Interviewer: The binder covers a helical face and neighbouring loops on a putative competence damage-inducible protein from an unclassified Halobacillus, possibly just one domain of it.

The target sequence is: MKQLLESRNYTIGSAESFTGGMFMENLVALPGASAVCEGGIVSYTPAAKEQVLQVPSFIIKEFGTISHECAEVMALNAQAILRTDIGISFTGVAGPEESEGKAPGTVYIGLQIGERKPEVHELYFHGAREQVRHRAVKKGFELLFQRLK

The starting antibody Fv is: VH: DVQLQESGPSLVKPSQTLSLTCSVTGDSIDDYYWSWIRKFPGNRLEYMGYVFDEEDFNYNPSLKSRISITRDTSKNQYYLDLNSVTTEDTATYYCANGYLSYWGQGTLVTVSA VL: DIVLTQSPATLSVTPGNSVSLSCRASQSYEIYFHWYQQKSHESPRLLIKYVDFLESGIPSRFRGRGRGTRFRLSINSVETEDFGMYFCQQMFLFRATFGGGTKLEIK

The predicted pose of the binder on its target:
Amino acid sequence: MKQLLESRNYTIGSAESFTGGMFMENLVALPGASAVCEGGIVSYTPAAKEQVLQVPSFIIKEFGTISHECAEVMALNAQAILRTDIGISFTGVAGPEESEGKAPGTVYIGLQIGERKPEVHELYFHGAREQVRHRAVKKGFELLFQRLK
Amino acid sequence: DVQLQESGPSLVKPSQTLSLTCSVTGDSIDDYYWSWIRKFPGNRLEYMGYVFDEEDFNYNPSLKSRISITRDTSKNQYYLDLNSVTTEDTATYYCANGYLSYWGQGTLVTVSA
Amino acid sequence: DIVLTQSPATLSVTPGNSVSLSCRASQSYEIYFHWYQQKSHESPRLLIKYVDFLESGIPSRFRGRGRGTRFRLSINSVETEDFGMYFCQQMFLFRATFGGGTKLEIK
């Protein structure tokens, strides 16, 4: 992934909720990550999404934090705030409890590349809390690879 | 380098439909948002709307149902249709990308009997 | 829905002096606030995006700032090429609104 971003001269920023920084951890684990990685924002609570990611309150009130609309705005705002070519977002329910009427394993990944149409991928992952978080992050990297190759 | 060029009539009669074309060169229009903006004689700018595809588009409420923005990816063009024009629609019309970071040259359209 | 109110409508300044233009939003999506310049017979040009980030090729004498619903564009030591129209603009999910504009003219 790092090499592909470098070859395109792209920078990336992230907005994470239930993944707790795991996407960014995997990205920066490789030497020289500063060439492609600007940073990440972990907005675990609805208040953090509003205060730090500047997700409008009406998005959260009308659609919730585990939604297409929230994932989209999280990715767009990560790109804007971090001033990167790419913004990627993760929101969902890792479990074991449901949240906002969504079952554990419900995940939304937002992806904004340059000026393209924002994408949101609604996904369902089986497994315990840690497996859901890991699988979501892995899927995020797969989506990026597919779009940048 | 992406470039945008507006084309269409410079004079339109009241009650007719104003139809403009934006030709895009240097990249494909398929995966991006595209917009129309106009500037009135008093130097006021008005955002008219955007198109991505048949399901993803939006128009300024002030233009209500008399505006349509469409695209043709095979020609790499997108279009503005403004119905039932009046003299108050006299303006310079610009095409631009969805983020409004680059613009065409603009085309003056006069609505006059 | 969103109204952007720019003031003043016209600002006269001698080259070399500094100026500040105001824009107020009826409702704010802070980070999607931008400034445009339009000179006679030219298309609008993006100057500042995301409140305070200068677009590539824009001189450092331009500075944006703001928070909430109140935003300002400053030009330190105005040069003759700076005269023209200035517009604030707010965008959310590709839906944009422009302010009424401020004309910057030579005193």

How do they meet?

Designer: VH holds the target loop from Glu115 to Pro118, while VL lies mainly across the stretch from Pro56 to Arg83. Numbering runs sequentially along each chain, and residues without a VH or VL label belong to the target. All structures and binding outcomes here are computed, not measured. Each trial is compared with the reference, the best design so far.

Interviewer: The first trial pairs VH Tyr33→Phe with VH Tyr99→Gln. The tyrosines rest against Lys117 and Glu115, respectively. What happens?

Designer: The pair scores below the reference. VH Phe33 touches Lys117 and Pro118, and VH Gln99 still meets Glu115. Losing the ring at VH 99 may cost packing, but neither swap is tested alone.

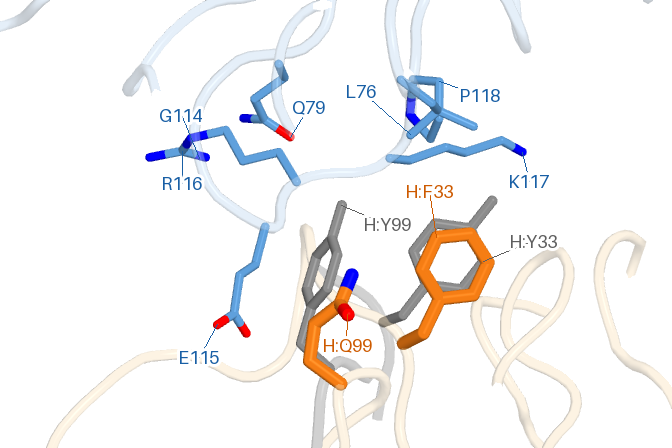
VH Tyr33→Phe and Tyr99→Gln near target Glu115, Lys117 and Pro118, with old side chains gray, new ones orange and target residues blue. Dashes in these pictures mark polar contacts in a single prediction; the text counts only contacts that most of the models share.

Interviewer: What about VH Phe52→Val and VH Asp56→Glu? The ring leans on Lys117, and the aspartate forms a salt bridge with it.

Designer: They are predicted to be neutral. Both replacements keep those interactions, and VH Tyr99 gains a hydrogen bond to Gln79. The long, flexible lysine can probably adjust to either pair.

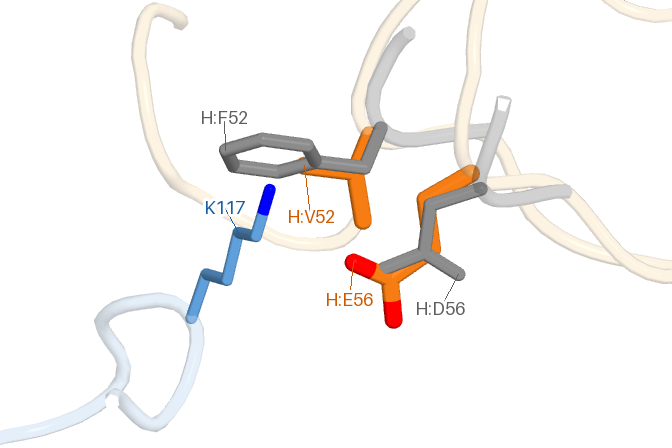
VH Phe52→Val and Asp56→Glu with target Lys117.

Interviewer: Now take VH Tyr33→Glu and VH Ser101→His. The tyrosine touches Lys117, and the serine hydrogen-bonds to Glu115.

Designer: This is predicted to weaken binding greatly. VH Glu33 touches Lys117 without a salt bridge, and VH His101 still bonds to Glu115. However, VL Tyr32 loses its hold on Leu76 and Ala80, so the bulkier histidine may shift the fit.

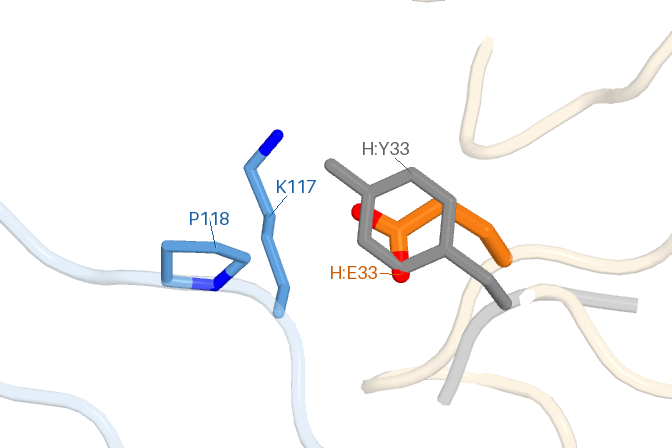
VH Tyr33→Glu beside target Lys117 and Pro118.

Interviewer: VL Phe92 covers Pro56 and Phe58, while VL Leu93 only grazes Glu72 and Leu76. How do VL Phe92→Ser and Leu93→Phe fare?

Designer: They score level with the reference. VL Ser92 lets go of the target, but VL Phe93 reaches Phe58, Ile59 and Val73. One ring seems to stand in for the other on this hydrophobic patch.

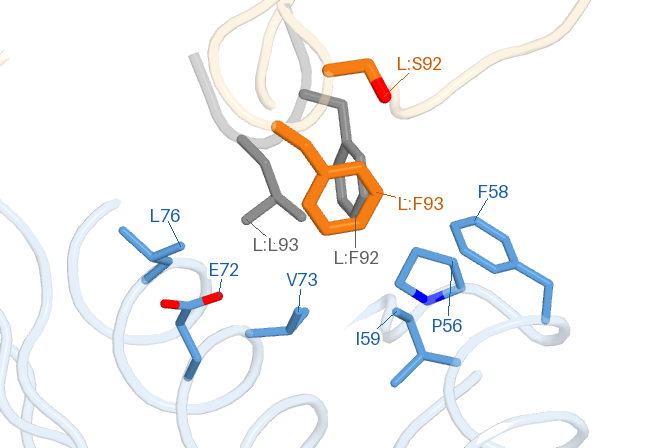
VL Phe92→Ser and Leu93→Phe around target Pro56, Phe58, Ile59 and Val73.

Interviewer: Next come VH Glu55→Arg and VL Tyr32→His. The glutamate has no lasting contact. The tyrosine hydrogen-bonds to Asn77 and the Leu76 backbone, and rests on Asn77 and Ala80.

Designer: Together they are predicted to strengthen binding, and this becomes the reference. VL His32 keeps just the Asn77 bond, and VH Arg55 stays clear of the target. VL Ile31 moves from Asn77 to Ala80, and VL Phe92 gains Val73. Perhaps the smaller ring lets its neighbours settle, though the charge reversal could also contribute.

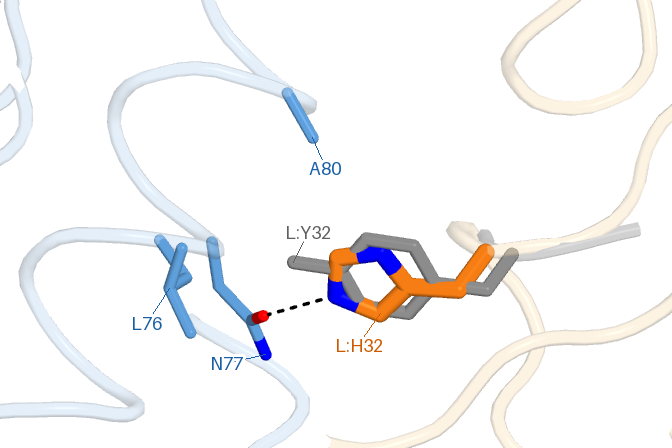
VL Tyr32→His beside target Leu76, Asn77 and Ala80.

Interviewer: And VH Tyr33→Arg with VH Ser101→Thr? Here the tyrosine touches and hydrogen-bonds to Lys117, while the serine bonds to Glu115.

Designer: The predicted effect is neutral. VH Thr101 keeps the bond, as a small hydroxyl side chain can. VH Arg33 brings positive charge near Lys117, but its contact with Pro118 may offset the repulsion.

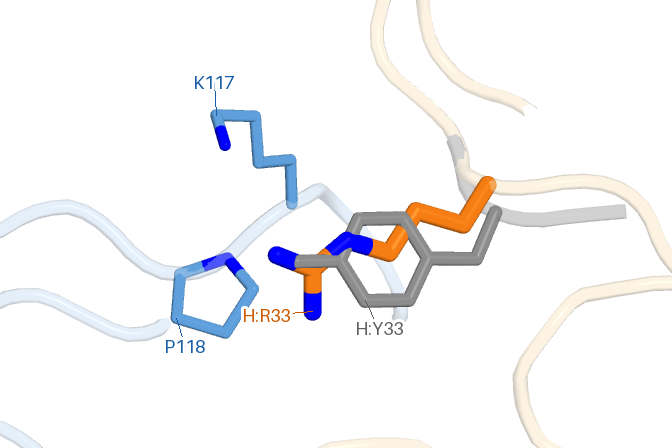
VH Tyr33→Arg near target Lys117 and Pro118.

Interviewer: Consider VL Tyr50→Ile and VL Phe92→Gly. The tyrosine sits on Ala80, and the phenylalanine spans Pro56, Phe58, Ile59 and Val73.

Designer: That combination is predicted to be deleterious. VL Ile50 keeps Ala80, but VL Gly92 loses the patch and VL Phe94 leaves Pro118. VL Leu93 reaches Phe58, yet probably covers less than a ring would.

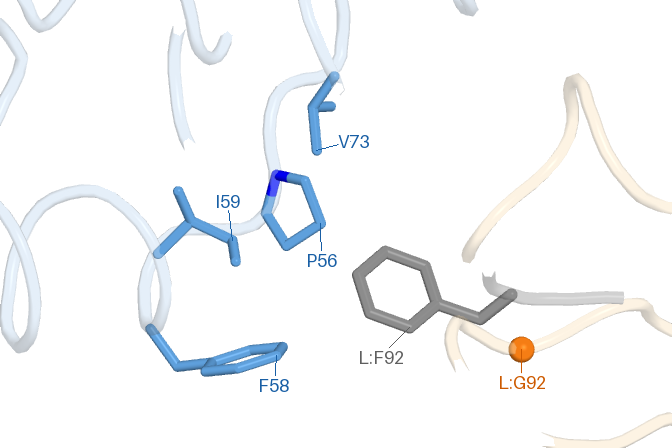
VL Phe92→Gly by target Pro56, Phe58, Ile59 and Val73.

Interviewer: What comes of VH Asp56→Pro and VL Asp52→Phe? The aspartates form salt bridges with Lys117 and Arg83, respectively.

Designer: The design scores far below the reference. Neither replacement holds a contact, and VL Ile31 loses Ala80. Leaving both positive charges unpaired is a likely cause, and proline may also distort its loop.

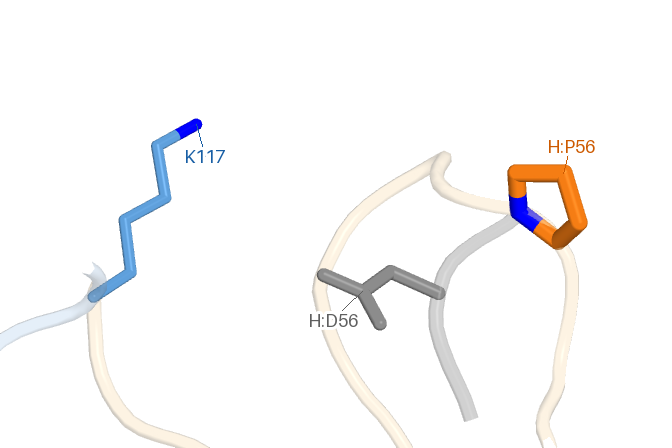
VH Asp56→Pro with target Lys117.

Interviewer: Another trial combines VH Tyr99→Phe and VL Phe53→Leu. The old rings lie against Glu115 and Arg83, respectively.

Designer: These swaps are predicted to be beneficial, and both enter the reference. VH Phe99 touches Leu76 and Gln112 as well as Glu115, and VL Leu53 stays on Arg83. Without its hydroxyl, the VH ring may sit more comfortably in a partly nonpolar spot.

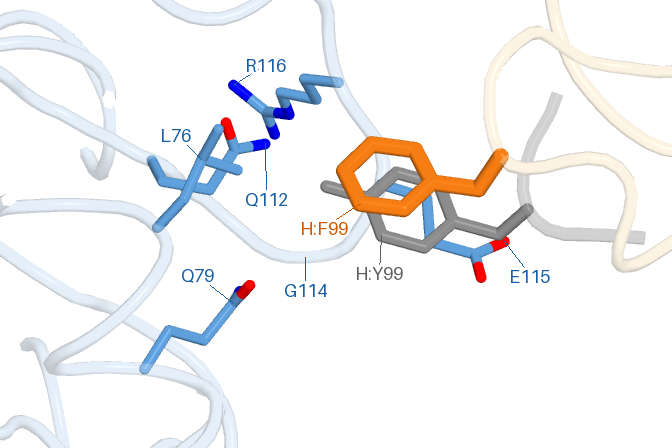
VH Tyr99→Phe among target Leu76, Gln112 and Glu115.

Interviewer: How about VH Asp31→Gly and VL Tyr29→Thr? The aspartate makes a backbone-to-backbone hydrogen bond with Lys117, and the tyrosine covers Pro56 and Phe58.

Designer: Binding is predicted to weaken sharply. VH Gly31 only skims Arg116 and Lys117, VL Thr29 hardly reaches Pro56, and VH Phe99 loses Leu76. Glycine may loosen the backbone pairing, while threonine looks too short to replace the ring.

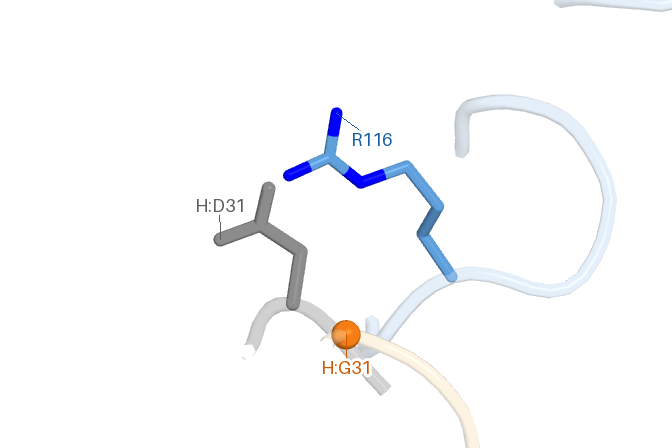
VH Asp31→Gly near target Arg116.

Interviewer: VH Tyr33 now touches Lys117 and Pro118, and VL Ile31 touches Gln54 and Asn77. What do VH Tyr33→Ala and VL Ile31→Ser do?

Designer: They are predicted to be strongly deleterious. VH Ala33 falls short of the target. VL Ser31 touches Ile81 and hydrogen-bonds to Asn77 and, through backbone, Gln54, while VL Tyr29 loses Phe58. The new bonds apparently cannot repay the lost packing.

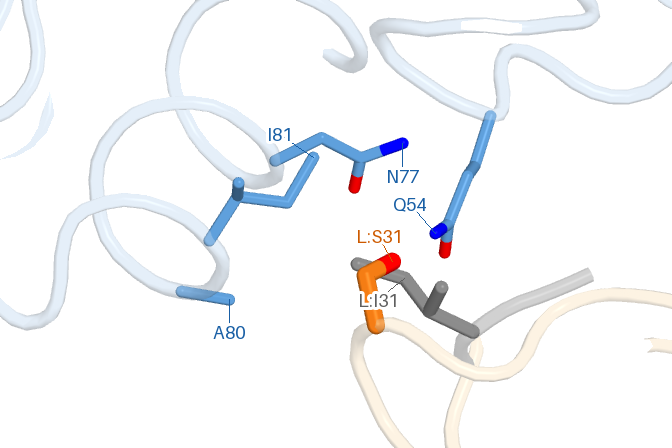
VL Ile31→Ser among target Gln54, Asn77, Ala80 and Ile81.

Interviewer: Then there are VL Leu53→Phe and VL Phe94→Val. The leucine meets Arg83, and the phenylalanine meets Pro118.

Designer: The design scores about the same as the reference. The restored VL Phe53 lies against Arg83, while VL Val94 loses Pro118. That contact seems dispensable, and the leucine may not be what helped earlier.

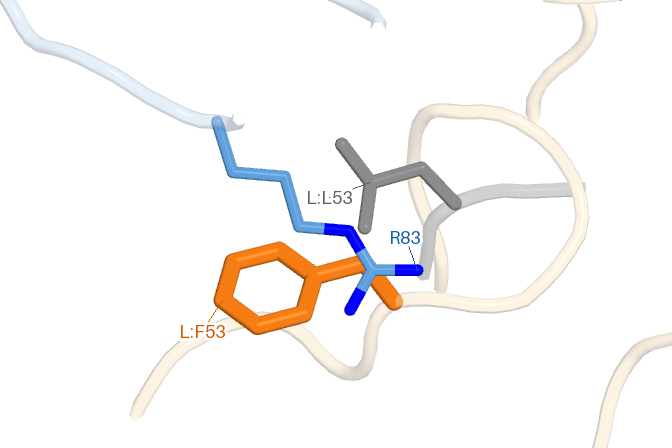
VL Leu53→Phe beside target Arg83.

Interviewer: What of VH Phe99→Ser and VH Ser101→Asp? The ring contacts Leu76, Gln112 and Glu115, and the serine bonds to Glu115.

Designer: This trial lands far below the reference in score. VH Ser99 bonds to Glu115 but gives up Leu76 and Gln112, and VH Asp101 puts negative charge next to Glu115. VH Asp31 also loses its backbone bond. Repulsion and lost packing plausibly combine.

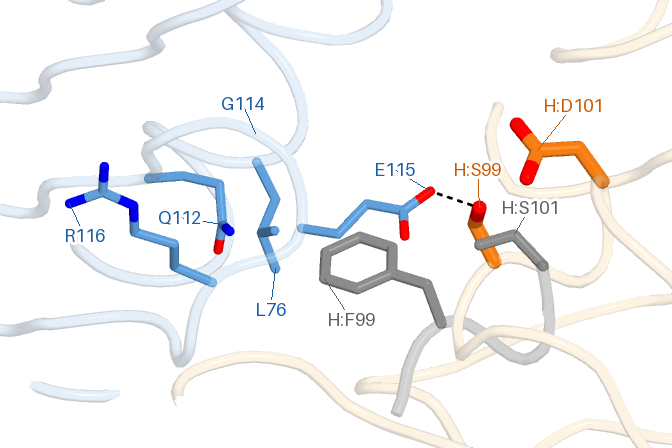
VH Phe99→Ser and Ser101→Asp near target Leu76, Gln112 and Glu115.

Interviewer: Suppose VH Phe99→His accompanies VL Ile31→Asn. The ring has those same partners, and the isoleucine touches Gln54 and Asn77.

Designer: The pair is predicted to weaken binding severely. The modelled complex is too uncertain to read contacts from, so they offer no explanation. Both swaps add polarity where nonpolar side chains sat, which may matter.

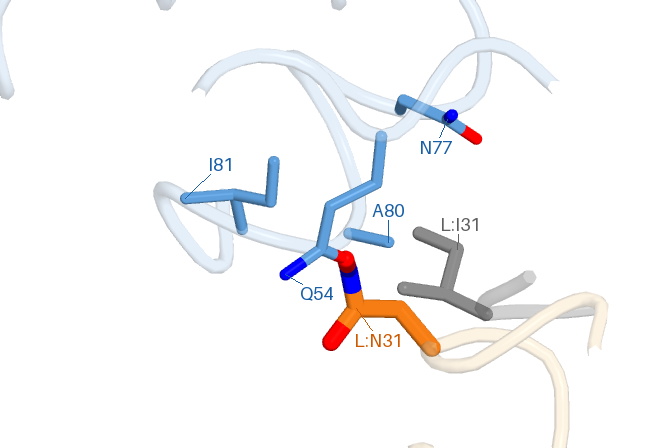
VL Ile31→Asn with target Gln54, Asn77, Ala80 and Ile81.

Interviewer: And VH Phe52→Gln with VL Ile31→Leu? The phenylalanine leans on Lys117, and the isoleucine again on Gln54 and Asn77.

Designer: Predicted binding is essentially unchanged. VH Gln52 stays on Lys117, and VL Leu31 contacts Asn77, Ala80 and Ile81, probably preserving the nonpolar fit. VH Asp56 loses its salt bridge and VL Tyr29 loses Phe58, so neither contact appears essential.

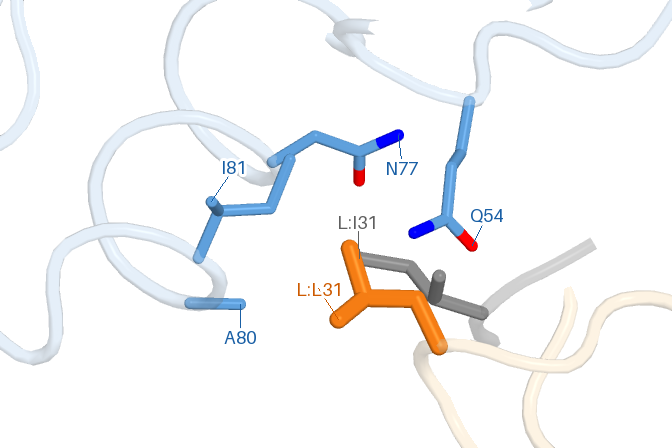
VL Ile31→Leu among target Gln54, Asn77, Ala80 and Ile81.

Interviewer: Neither VH Asp30 nor VL Val51 keeps contact with the target. What follows from VH Asp30→Thr and VL Val51→Ile?

Designer: The design scores above the reference and replaces it. The new side chains also stay off the target, while Leu76 trades VH Phe99 for VL Phe94. These contacts do not explain the gain, which could come from loop shape.

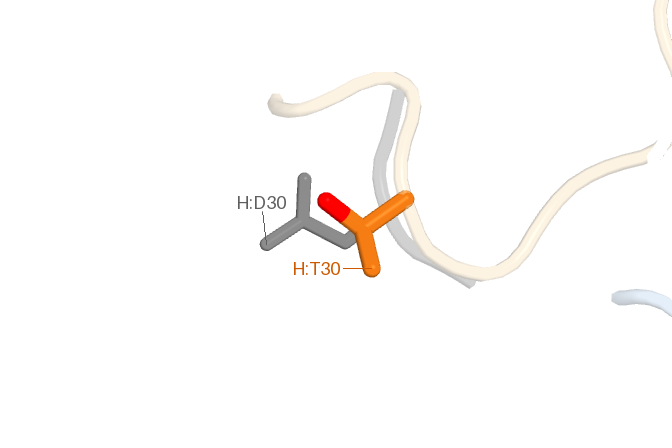
VH Asp30→Thr, with no target residue close enough to draw.

Interviewer: Take VH Ser101→His with VL Asp52→Tyr. The serine bonds to Glu115, and the aspartate pairs with Arg83.

Designer: A large weakening of binding is predicted. VH His101 keeps the bond, but VL Tyr52 only brushes Arg83. VL Tyr29 and VL Phe92 leave Pro56, and VL Ile31 leaves Ala80. Histidine at VH 101 and an aromatic at VL 52 both appeared in earlier poor designs, so either could be responsible.

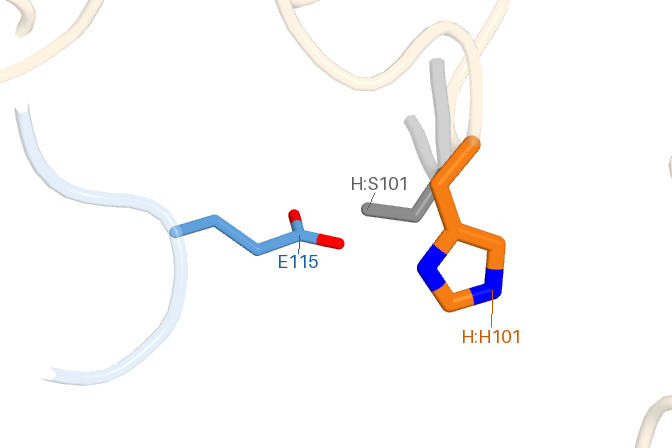
VH Ser101→His beside target Glu115.

Interviewer: Which design comes out best overall?

Designer: The one carrying VH Asp30→Thr, Glu55→Arg and Tyr99→Phe, with VL Tyr32→His, Val51→Ile and Phe53→Leu. It scores far above the start and its interface is modelled with confidence, though real binding is unknown.

Its sequence is: VH: DVQLQESGPSLVKPSQTLSLTCSVTGDSITDYYWSWIRKFPGNRLEYMGYVFDERDFNYNPSLKSRISITRDTSKNQYYLDLNSVTTEDTATYYCANGFLSYWGQGTLVTVSA VL: DIVLTQSPATLSVTPGNSVSLSCRASQSYEIHFHWYQQKSHESPRLLIKYIDLLESGIPSRFRGRGRGTRFRLSINSVETEDFGMYFCQQMFLFRATFGGGTKLEIK

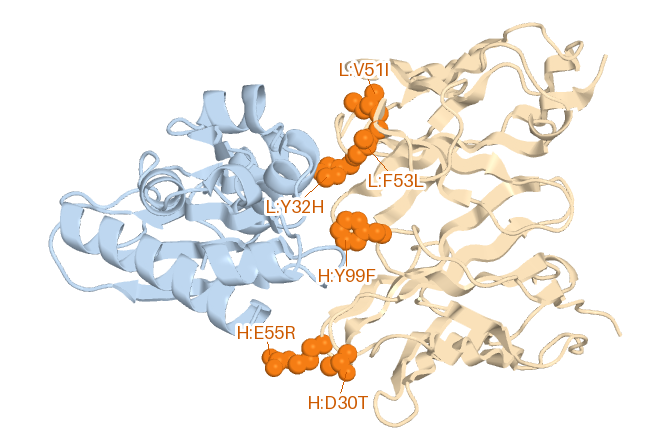
The final complex, with the target pale blue, the binder pale orange and side chains that differ from the start as orange spheres.

Interviewer: So what does this target want from a binder?

Designer: The swaps came in pairs, so preferences at single positions are inferences. Around Glu115, the predictions favor phenylalanine at VH 99 and a small hydroxyl side chain at VH 101, with VH Asn97 supplying another hydrogen bond. Along Arg116 to Pro118, they favor keeping VH Asp31 and a large residue such as tyrosine or arginine at VH 33. VH 52 is more forgiving, and VH 56 accepts either acid.

On the helical face, they favor aspartate at VL 52 opposite Arg83, isoleucine or leucine at VL 31, and histidine at VL 32 bonding to Asn77. The patch around Pro56 and Phe58 suits aromatic cover from VL 29 and either VL 92 or VL 93.

They disfavor polar replacements at VH 99 or VL 31, histidine or aspartate at VH 101, alanine or glutamate at VH 33, and leaving Arg83 without its acidic partner or the hydrophobic patch without its rings.